# A helical minibinder against an Actinomycetes virulence factor domain-containing protein

The target is a virulence factor domain-containing protein from Actinomycetes, or possibly one domain of it.

Target sequence: MSPRETGPQLSVIWWQDLPAQVVARDAARSARAELHPRFQRAIDRAAMGGGLAGADEYMEHWRTVTRPCGPDLDAEVAAEVAALEQAHPKERVEEIVRAVRDAREDTP

Starting minibinder, 85 residues: MEEIKEEIRRVARDALYQYGVAMYAQADGLPPYKAMEYHEELEKLAENAEGYSEEELRDAIEDYQDSLEGMKKILKKALRRLAAQ

Modelled complex:
């Protein structure tokens, strides 16, 4: 058991370089939010366009980045969602999708 | 708006068709799972289309179509593998 992990923490869930979800939790509760729907659509586009066929390969790309946060879990989640959306305008998202597709080299 | 809603529904039907292809091909992973999700999401988008700008709707349609094109390539390979058995 890790007592430090029971204090308020915020996690961002990524698929490769695309953010998908923000979760904040403490010992008693959690708060979560998904990013704008365009982000999940982008993850799907990258995976499908890259020829991803099996569930195992798709699951390998999920990662979680966690840091301490303040006690107002809903406010922490909302602030991180806003920051991630500002850092990932449409042009940046398109660059990431293209990079994922190109890196897979999954040719006919 | 009526044209956009009709286009959304057309893409929703294509997604449902791809679900059927995925089930026939016994595809696993993303295609069968996401095809049904896309169908349901597109149906809801059409029902609530007036709550979005036309630009937002076109962006969503383009995203779903792009993903469906990738899905179709995956499923075409699965179907060819079955045919070679």

The target site has a charged region, formed by Arg41, Asp44, Arg45, Lys90, Glu94 and Arg101, and a less polar one, where Met48 and Tyr58 flank a loop running from Gly51 to Gly54. The starting binder meets this surface with its second and third helices. All structures and outcomes described here are computed predictions, and none comes from an experiment.

## 1. p.Asp59Asn

The substitution p.Asp59Asn, in binder helix 3, scores far below the starting design. Asp59 forms a salt bridge with target Lys90, whereas the variant cannot be placed reliably on the target. Asparagine has a similar size but no charge, which suggests that the charge is what matters.

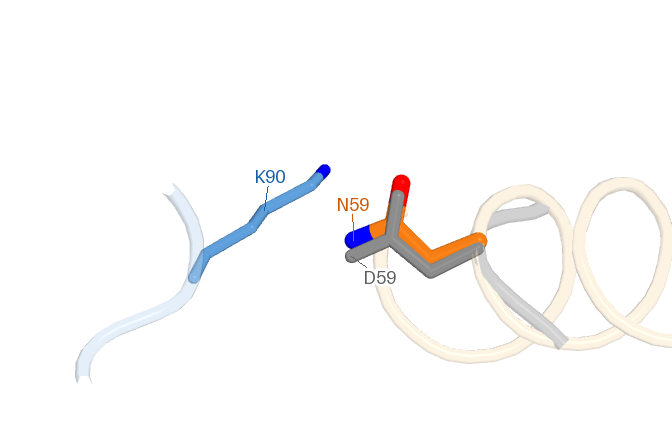
The p.Asp59Asn variant overlaid on the earlier pose near target Lys90, with the old side chain gray, the new one orange and the target residue blue. Only one of the repeated predictions is pictured each time, with dashes for its possible hydrogen bonds; the text counts only contacts that most of the models share.

## 2. p.Ser67Trp

Further along helix 3, p.Ser67Trp brings a large predicted loss. The small serine rests against target Arg45, and with tryptophan no dependable binding mode emerges. An indole ring probably needs more room than this position offers.

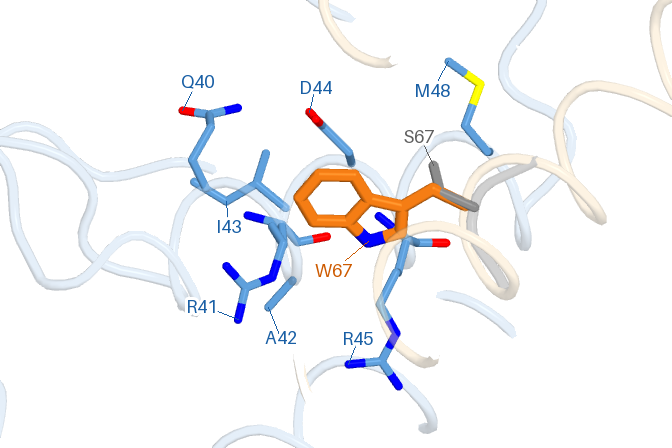
The p.Ser67Trp variant overlaid on the earlier pose, with target Gln40 through Arg45 and Met48.

## 3. p.Asp66Ala

In the same helix, p.Asp66Ala is predicted to be strongly deleterious. Asp66 lies against target Arg45 and forms salt bridges with it and with target Arg101. Alanine favors helices but cannot pair with arginine, a likely reason that the variant's placement becomes uncertain.

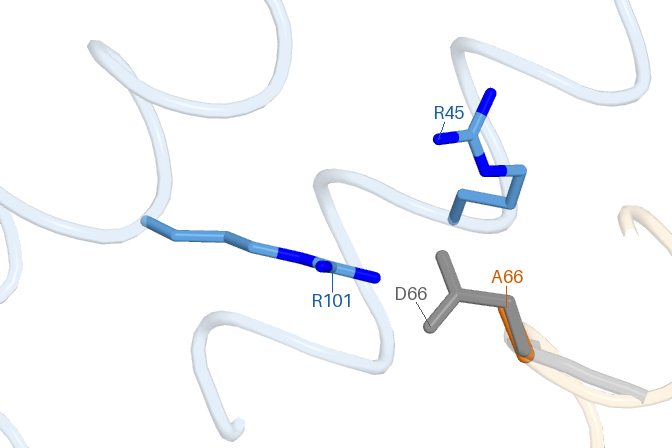
The p.Asp66Ala variant superposed on the earlier pose beside target Arg45 and Arg101.

## 4. p.Ala60Arg

With p.Ala60Arg in helix 3, the binder underperforms severely in silico. Ala60 only grazes target Arg41, and the variant has no well-defined bound position. Since little contact is given up, the likelier problem is a long, positive side chain introduced beside a target arginine.

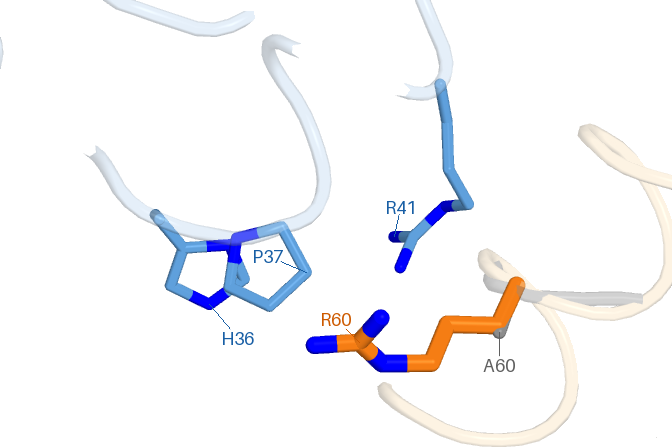
The p.Ala60Arg variant overlaid on the earlier pose, with target His36, Pro37 and Arg41.

## 5. p.Gly70Met

The helix 3 variant p.Gly70Met is predicted to bind much more weakly. Gly70 makes marginal contact with target Met48 and Gly49, and methionine leaves the complex poorly defined. The absence of a side chain may be what lets the binder and target helices approach closely.

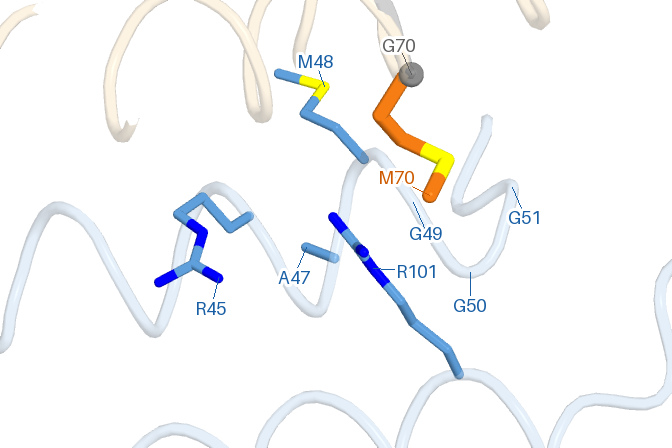
The p.Gly70Met variant superposed on the earlier pose, with target Arg45, Ala47 through Gly51, and Arg101.

## 6. p.Tyr38Leu

In binder helix 2, p.Tyr38Leu scores far below the starting design, which is still the running best. Tyr38 leans on target Asp44 and hydrogen-bonds to it, while the variant finds no convincing fit. Leucine lacks both the aromatic ring and the hydrogen-bond donor, and either loss could be responsible.

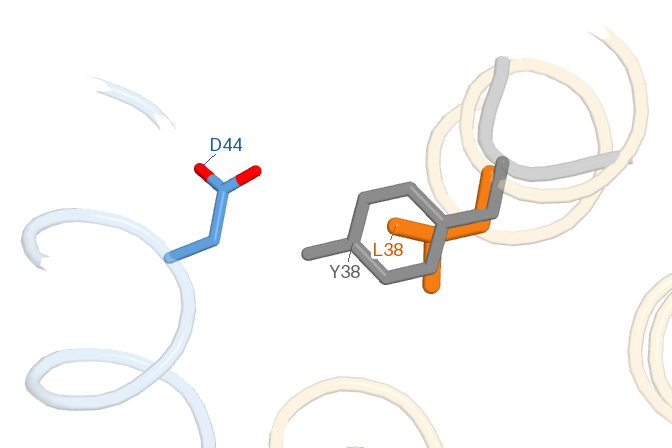
The p.Tyr38Leu variant overlaid on the earlier pose beside target Asp44.

## 7. p.Tyr38Trp

At the same position, p.Tyr38Trp brings a large predicted gain and becomes the running best. Like tyrosine, tryptophan touches and hydrogen-bonds to target Asp44, but it also reaches target Met48. Binder Leu30 and Pro31 gain contact with target Ala53 as well.

The indole appears to suit the boundary between the charged and less polar regions, offering an NH group to the carboxylate and a broad face to the methionine. Taken with the leucine result, this suggests that hydrophobicity alone is insufficient here.

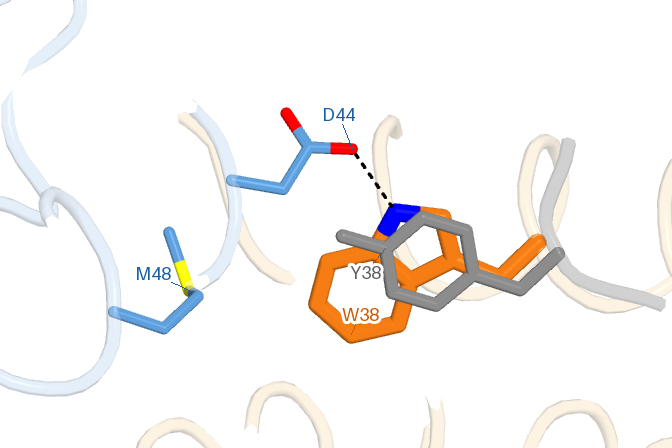
The p.Tyr38Trp substitution with target Asp44 and Met48.

## 8. p.Gly70Leu

Made in the design that now carries Trp38, p.Gly70Leu is predicted to be highly deleterious. Glycine's light touch on target Met48 and Gly49 gives way to an unreliable placement. Leucine and methionine both favor helices more than glycine does, so their shared outcome points to crowding at the interface.

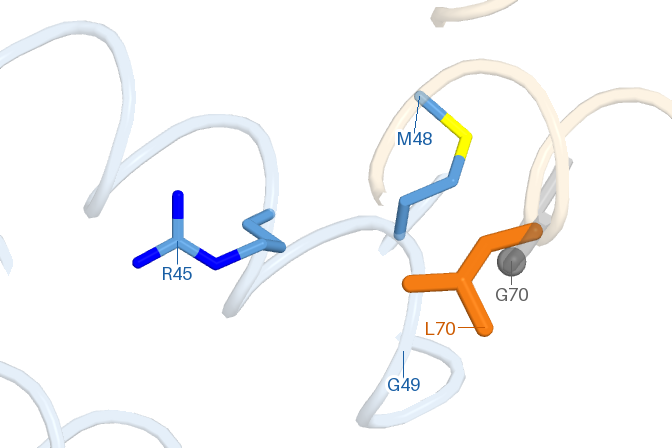
The p.Gly70Leu substitution with target Arg45, Met48 and Gly49.

## 9. p.Asp63Ser

The helix 3 substitution p.Asp63Ser scores far below the running best. Asp63 nestles against target Arg41 and Arg45 in salt bridges, although it also lies near the like-charged target Glu94. With serine, no clear bound arrangement is found. Attraction to the arginines seems to outweigh any repulsion from the glutamate.

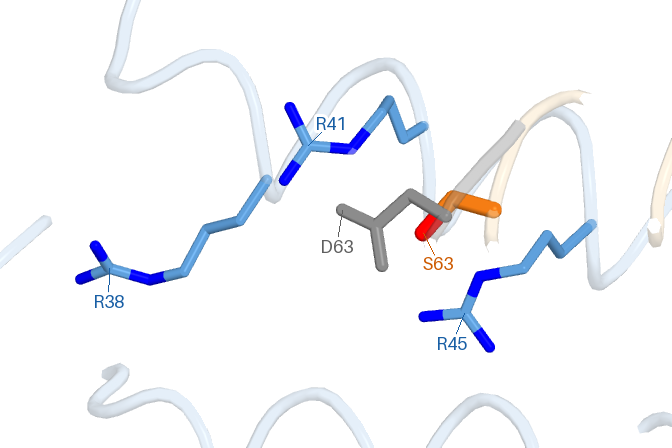
The p.Asp63Ser substitution with target Arg38, Arg41 and Arg45.

## 10. p.Ile74Tyr

Later in helix 3, p.Ile74Tyr underperforms the running best in silico. Isoleucine contacts target Met48, Gly51 and Ala53, of which tyrosine retains only Ala53. A compact, branched side chain probably follows this junction of helix and loop better than a long, flat ring.

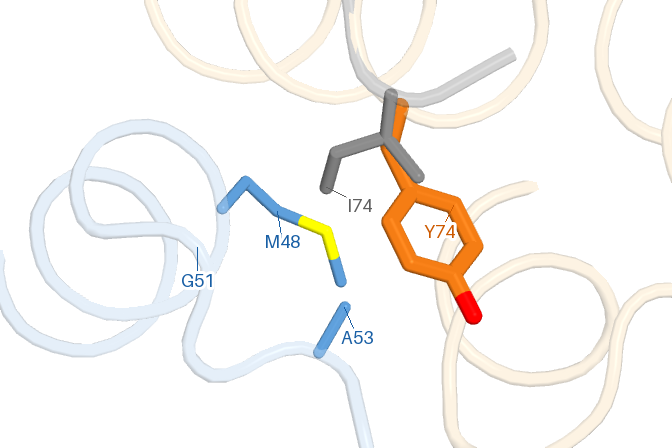
The p.Ile74Tyr substitution with target Met48, Gly51 and Ala53.

## 11. p.Leu30Arg

In helix 2, p.Leu30Arg produces a large predicted loss. Leu30 sits among target Met48, Ala53, Ala55 and Tyr58, and its backbone hydrogen-bonds to that of Ala53. Arginine makes no persistent target contact, and binder Ile74 also loses its hold on target Gly51. This largely nonpolar patch presumably offers a charged group little compensation for leaving water.

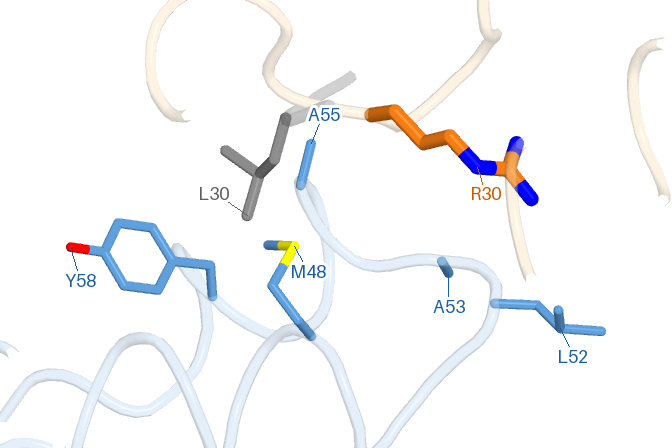
The p.Leu30Arg substitution with target Met48, Leu52, Ala53, Ala55 and Tyr58.

## 12. p.Trp38Lys

With p.Trp38Lys in helix 2, the design is predicted to bind far more weakly. Tryptophan engages target Asp44 and Met48, but the lysine variant has no trustworthy docked position, even though lysine could in principle pair with the aspartate. The residues compared at this position suggest a preference for a hydrogen-bond donor held on a rigid aromatic ring.

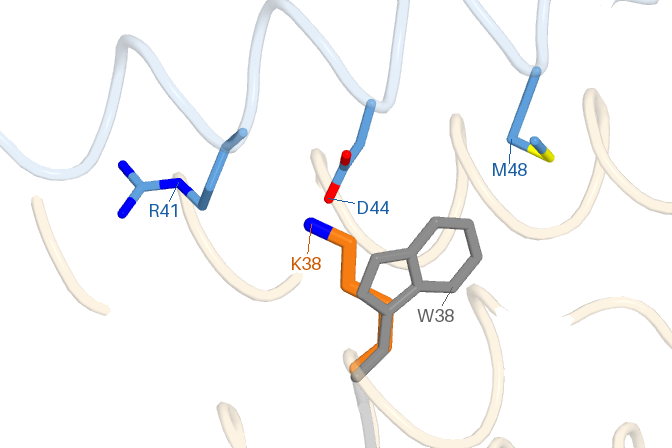
The p.Trp38Lys variant overlaid on the earlier pose, with target Arg41, Asp44 and Met48.

## 13. p.Asp59Arg

The charge reversal p.Asp59Arg, in helix 3, scores far below the running best. The salt bridge to target Lys90 disappears, arginine finds no lasting partner, and the binder adopts a different pose. As with asparagine, the result is consistent with a need for negative charge here.

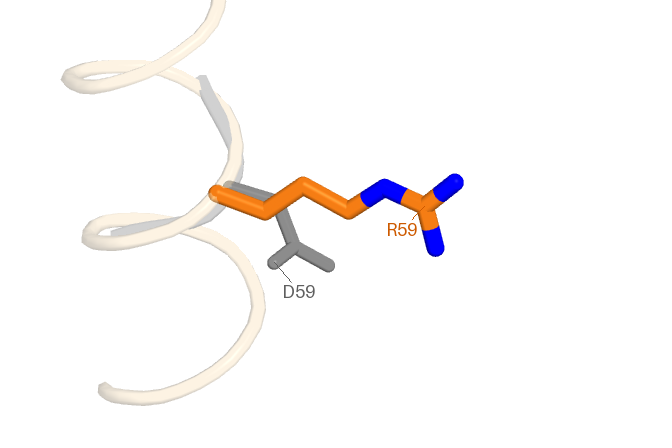
The p.Asp59Arg substitution, with the old binder overlaid on the new pose and no target residue close enough to draw.

## 14. p.Glu56Arg

Another helix 3 charge reversal, p.Glu56Arg, is predicted to be strongly deleterious. Glu56 merely brushes target His36, yet the variant cannot be positioned with any certainty. The direct contacts do not explain so large an effect.

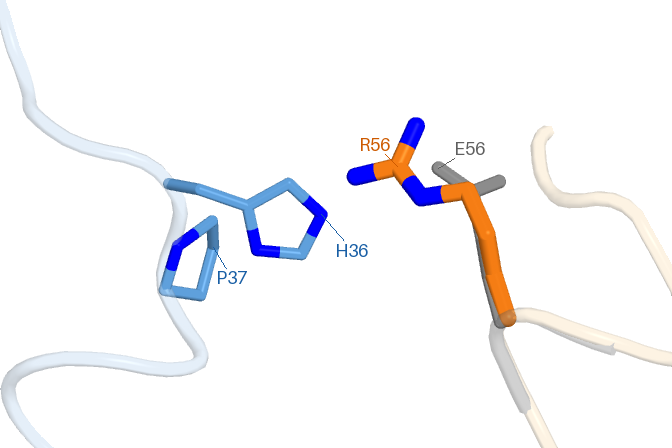
The p.Glu56Arg variant superposed on the earlier pose near target His36 and Pro37.

## 15. p.Pro31Ile

Near the start of helix 2, p.Pro31Ile outperforms the running best in silico and is carried forward. Proline touches target Ala53, whereas isoleucine lies against target Met48.

The neighboring contacts rearrange. Binder Asp28 gains contact with target Gly54 and a hydrogen bond to the backbone of target Ala55. Binder Leu30 also picks up Gly54, while giving up target Met48 and Ala53, including the backbone hydrogen bond. The gain may come from nonpolar packing on the methionine, from the new fit along the loop, or from both.

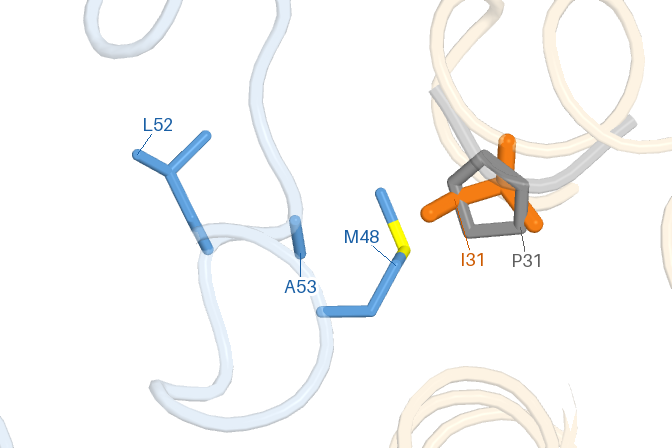
The p.Pro31Ile substitution with target Met48, Leu52 and Ala53.

## 16. p.Asp28Asn

In the binder loop before helix 2, p.Asp28Asn gives a large predicted loss against the new running best. Asp28 rests on target Ala53 and Gly54 and hydrogen-bonds to the backbone of Ala55, while the variant's binding mode is unresolved. A carboxylate may accept that bond better than an amide does, but the contacts alone do not account for the size of the loss.

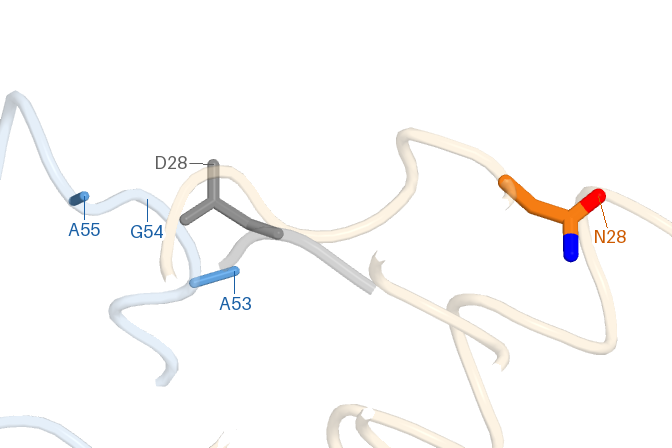
The p.Asp28Asn variant overlaid on the earlier pose, with target Ala53, Gly54 and Ala55.

## 17. p.Ile74Gln

In helix 3, p.Ile74Gln scores below the running best. Isoleucine's packing against target Met48 and Gly51 is exchanged for a hydrogen bond to the Met48 backbone. Binder Leu30 trades target Gly54 for Ala53, and binder Lys34 gains contact with Met48 but loses a hydrogen bond to target Tyr58. The new polar contact apparently does not make up for what is lost, and the tyrosine result likewise favors isoleucine's fit.

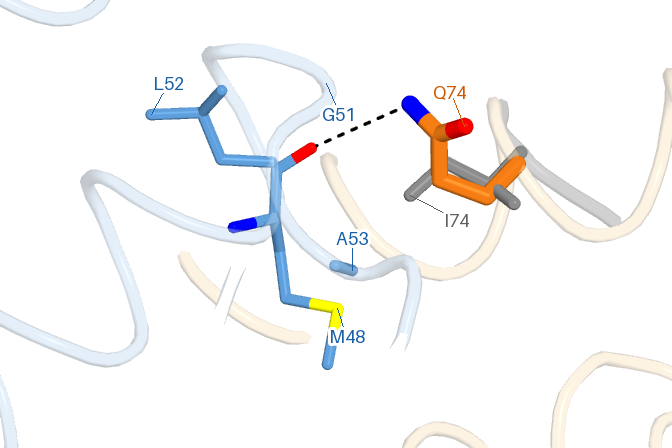
The p.Ile74Gln substitution with target Met48, Gly51, Leu52 and Ala53.

## The final design

The best design overall carries p.Tyr38Trp and p.Pro31Ile, and it scores far above the starting design in silico.

Final sequence: MEEIKEEIRRVARDALYQYGVAMYAQADGLIPYKAMEWHEELEKLAENAEGYSEEELRDAIEDYQDSLEGMKKILKKALRRLAAQ

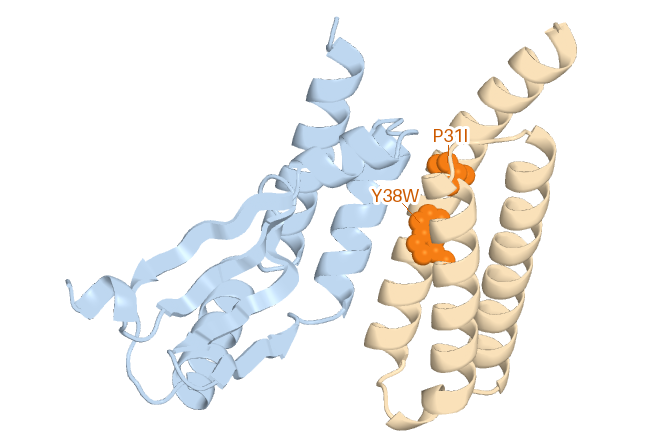
The whole final complex, with the target pale blue, the binder pale orange and the substituted side chains, Ile31 and Trp38, as orange spheres.

## What this target wants from a binder

The predictions favor an acidic face on binder helix 3, with Asp59 opposite target Lys90, Asp63 opposite target Arg41 and Arg45, and Asp66 opposite target Arg45 and Arg101. At binder position 38 they favor an aromatic hydrogen-bond donor, and tryptophan, which spans target Asp44 and Met48, is the best of those tried. Binder Lys34 also pairs with Asp44, although no step tests its importance.

In the less polar region, the preference is for aliphatic side chains: binder Ile31 and Ile74 against target Met48, and binder Leu30 against target Gly54, Ala55 and Tyr58. Beside them, aspartate is favored at binder position 28, where it hydrogen-bonds to the target backbone.

The predictions argue against neutralizing these binder aspartates, placing arginine at positions 30, 56, 59 or 60, and exchanging Ile74 for tyrosine or glutamine. They also favor keeping binder Ser67 and Gly70 small, since every bulky replacement tried there brings a large predicted loss.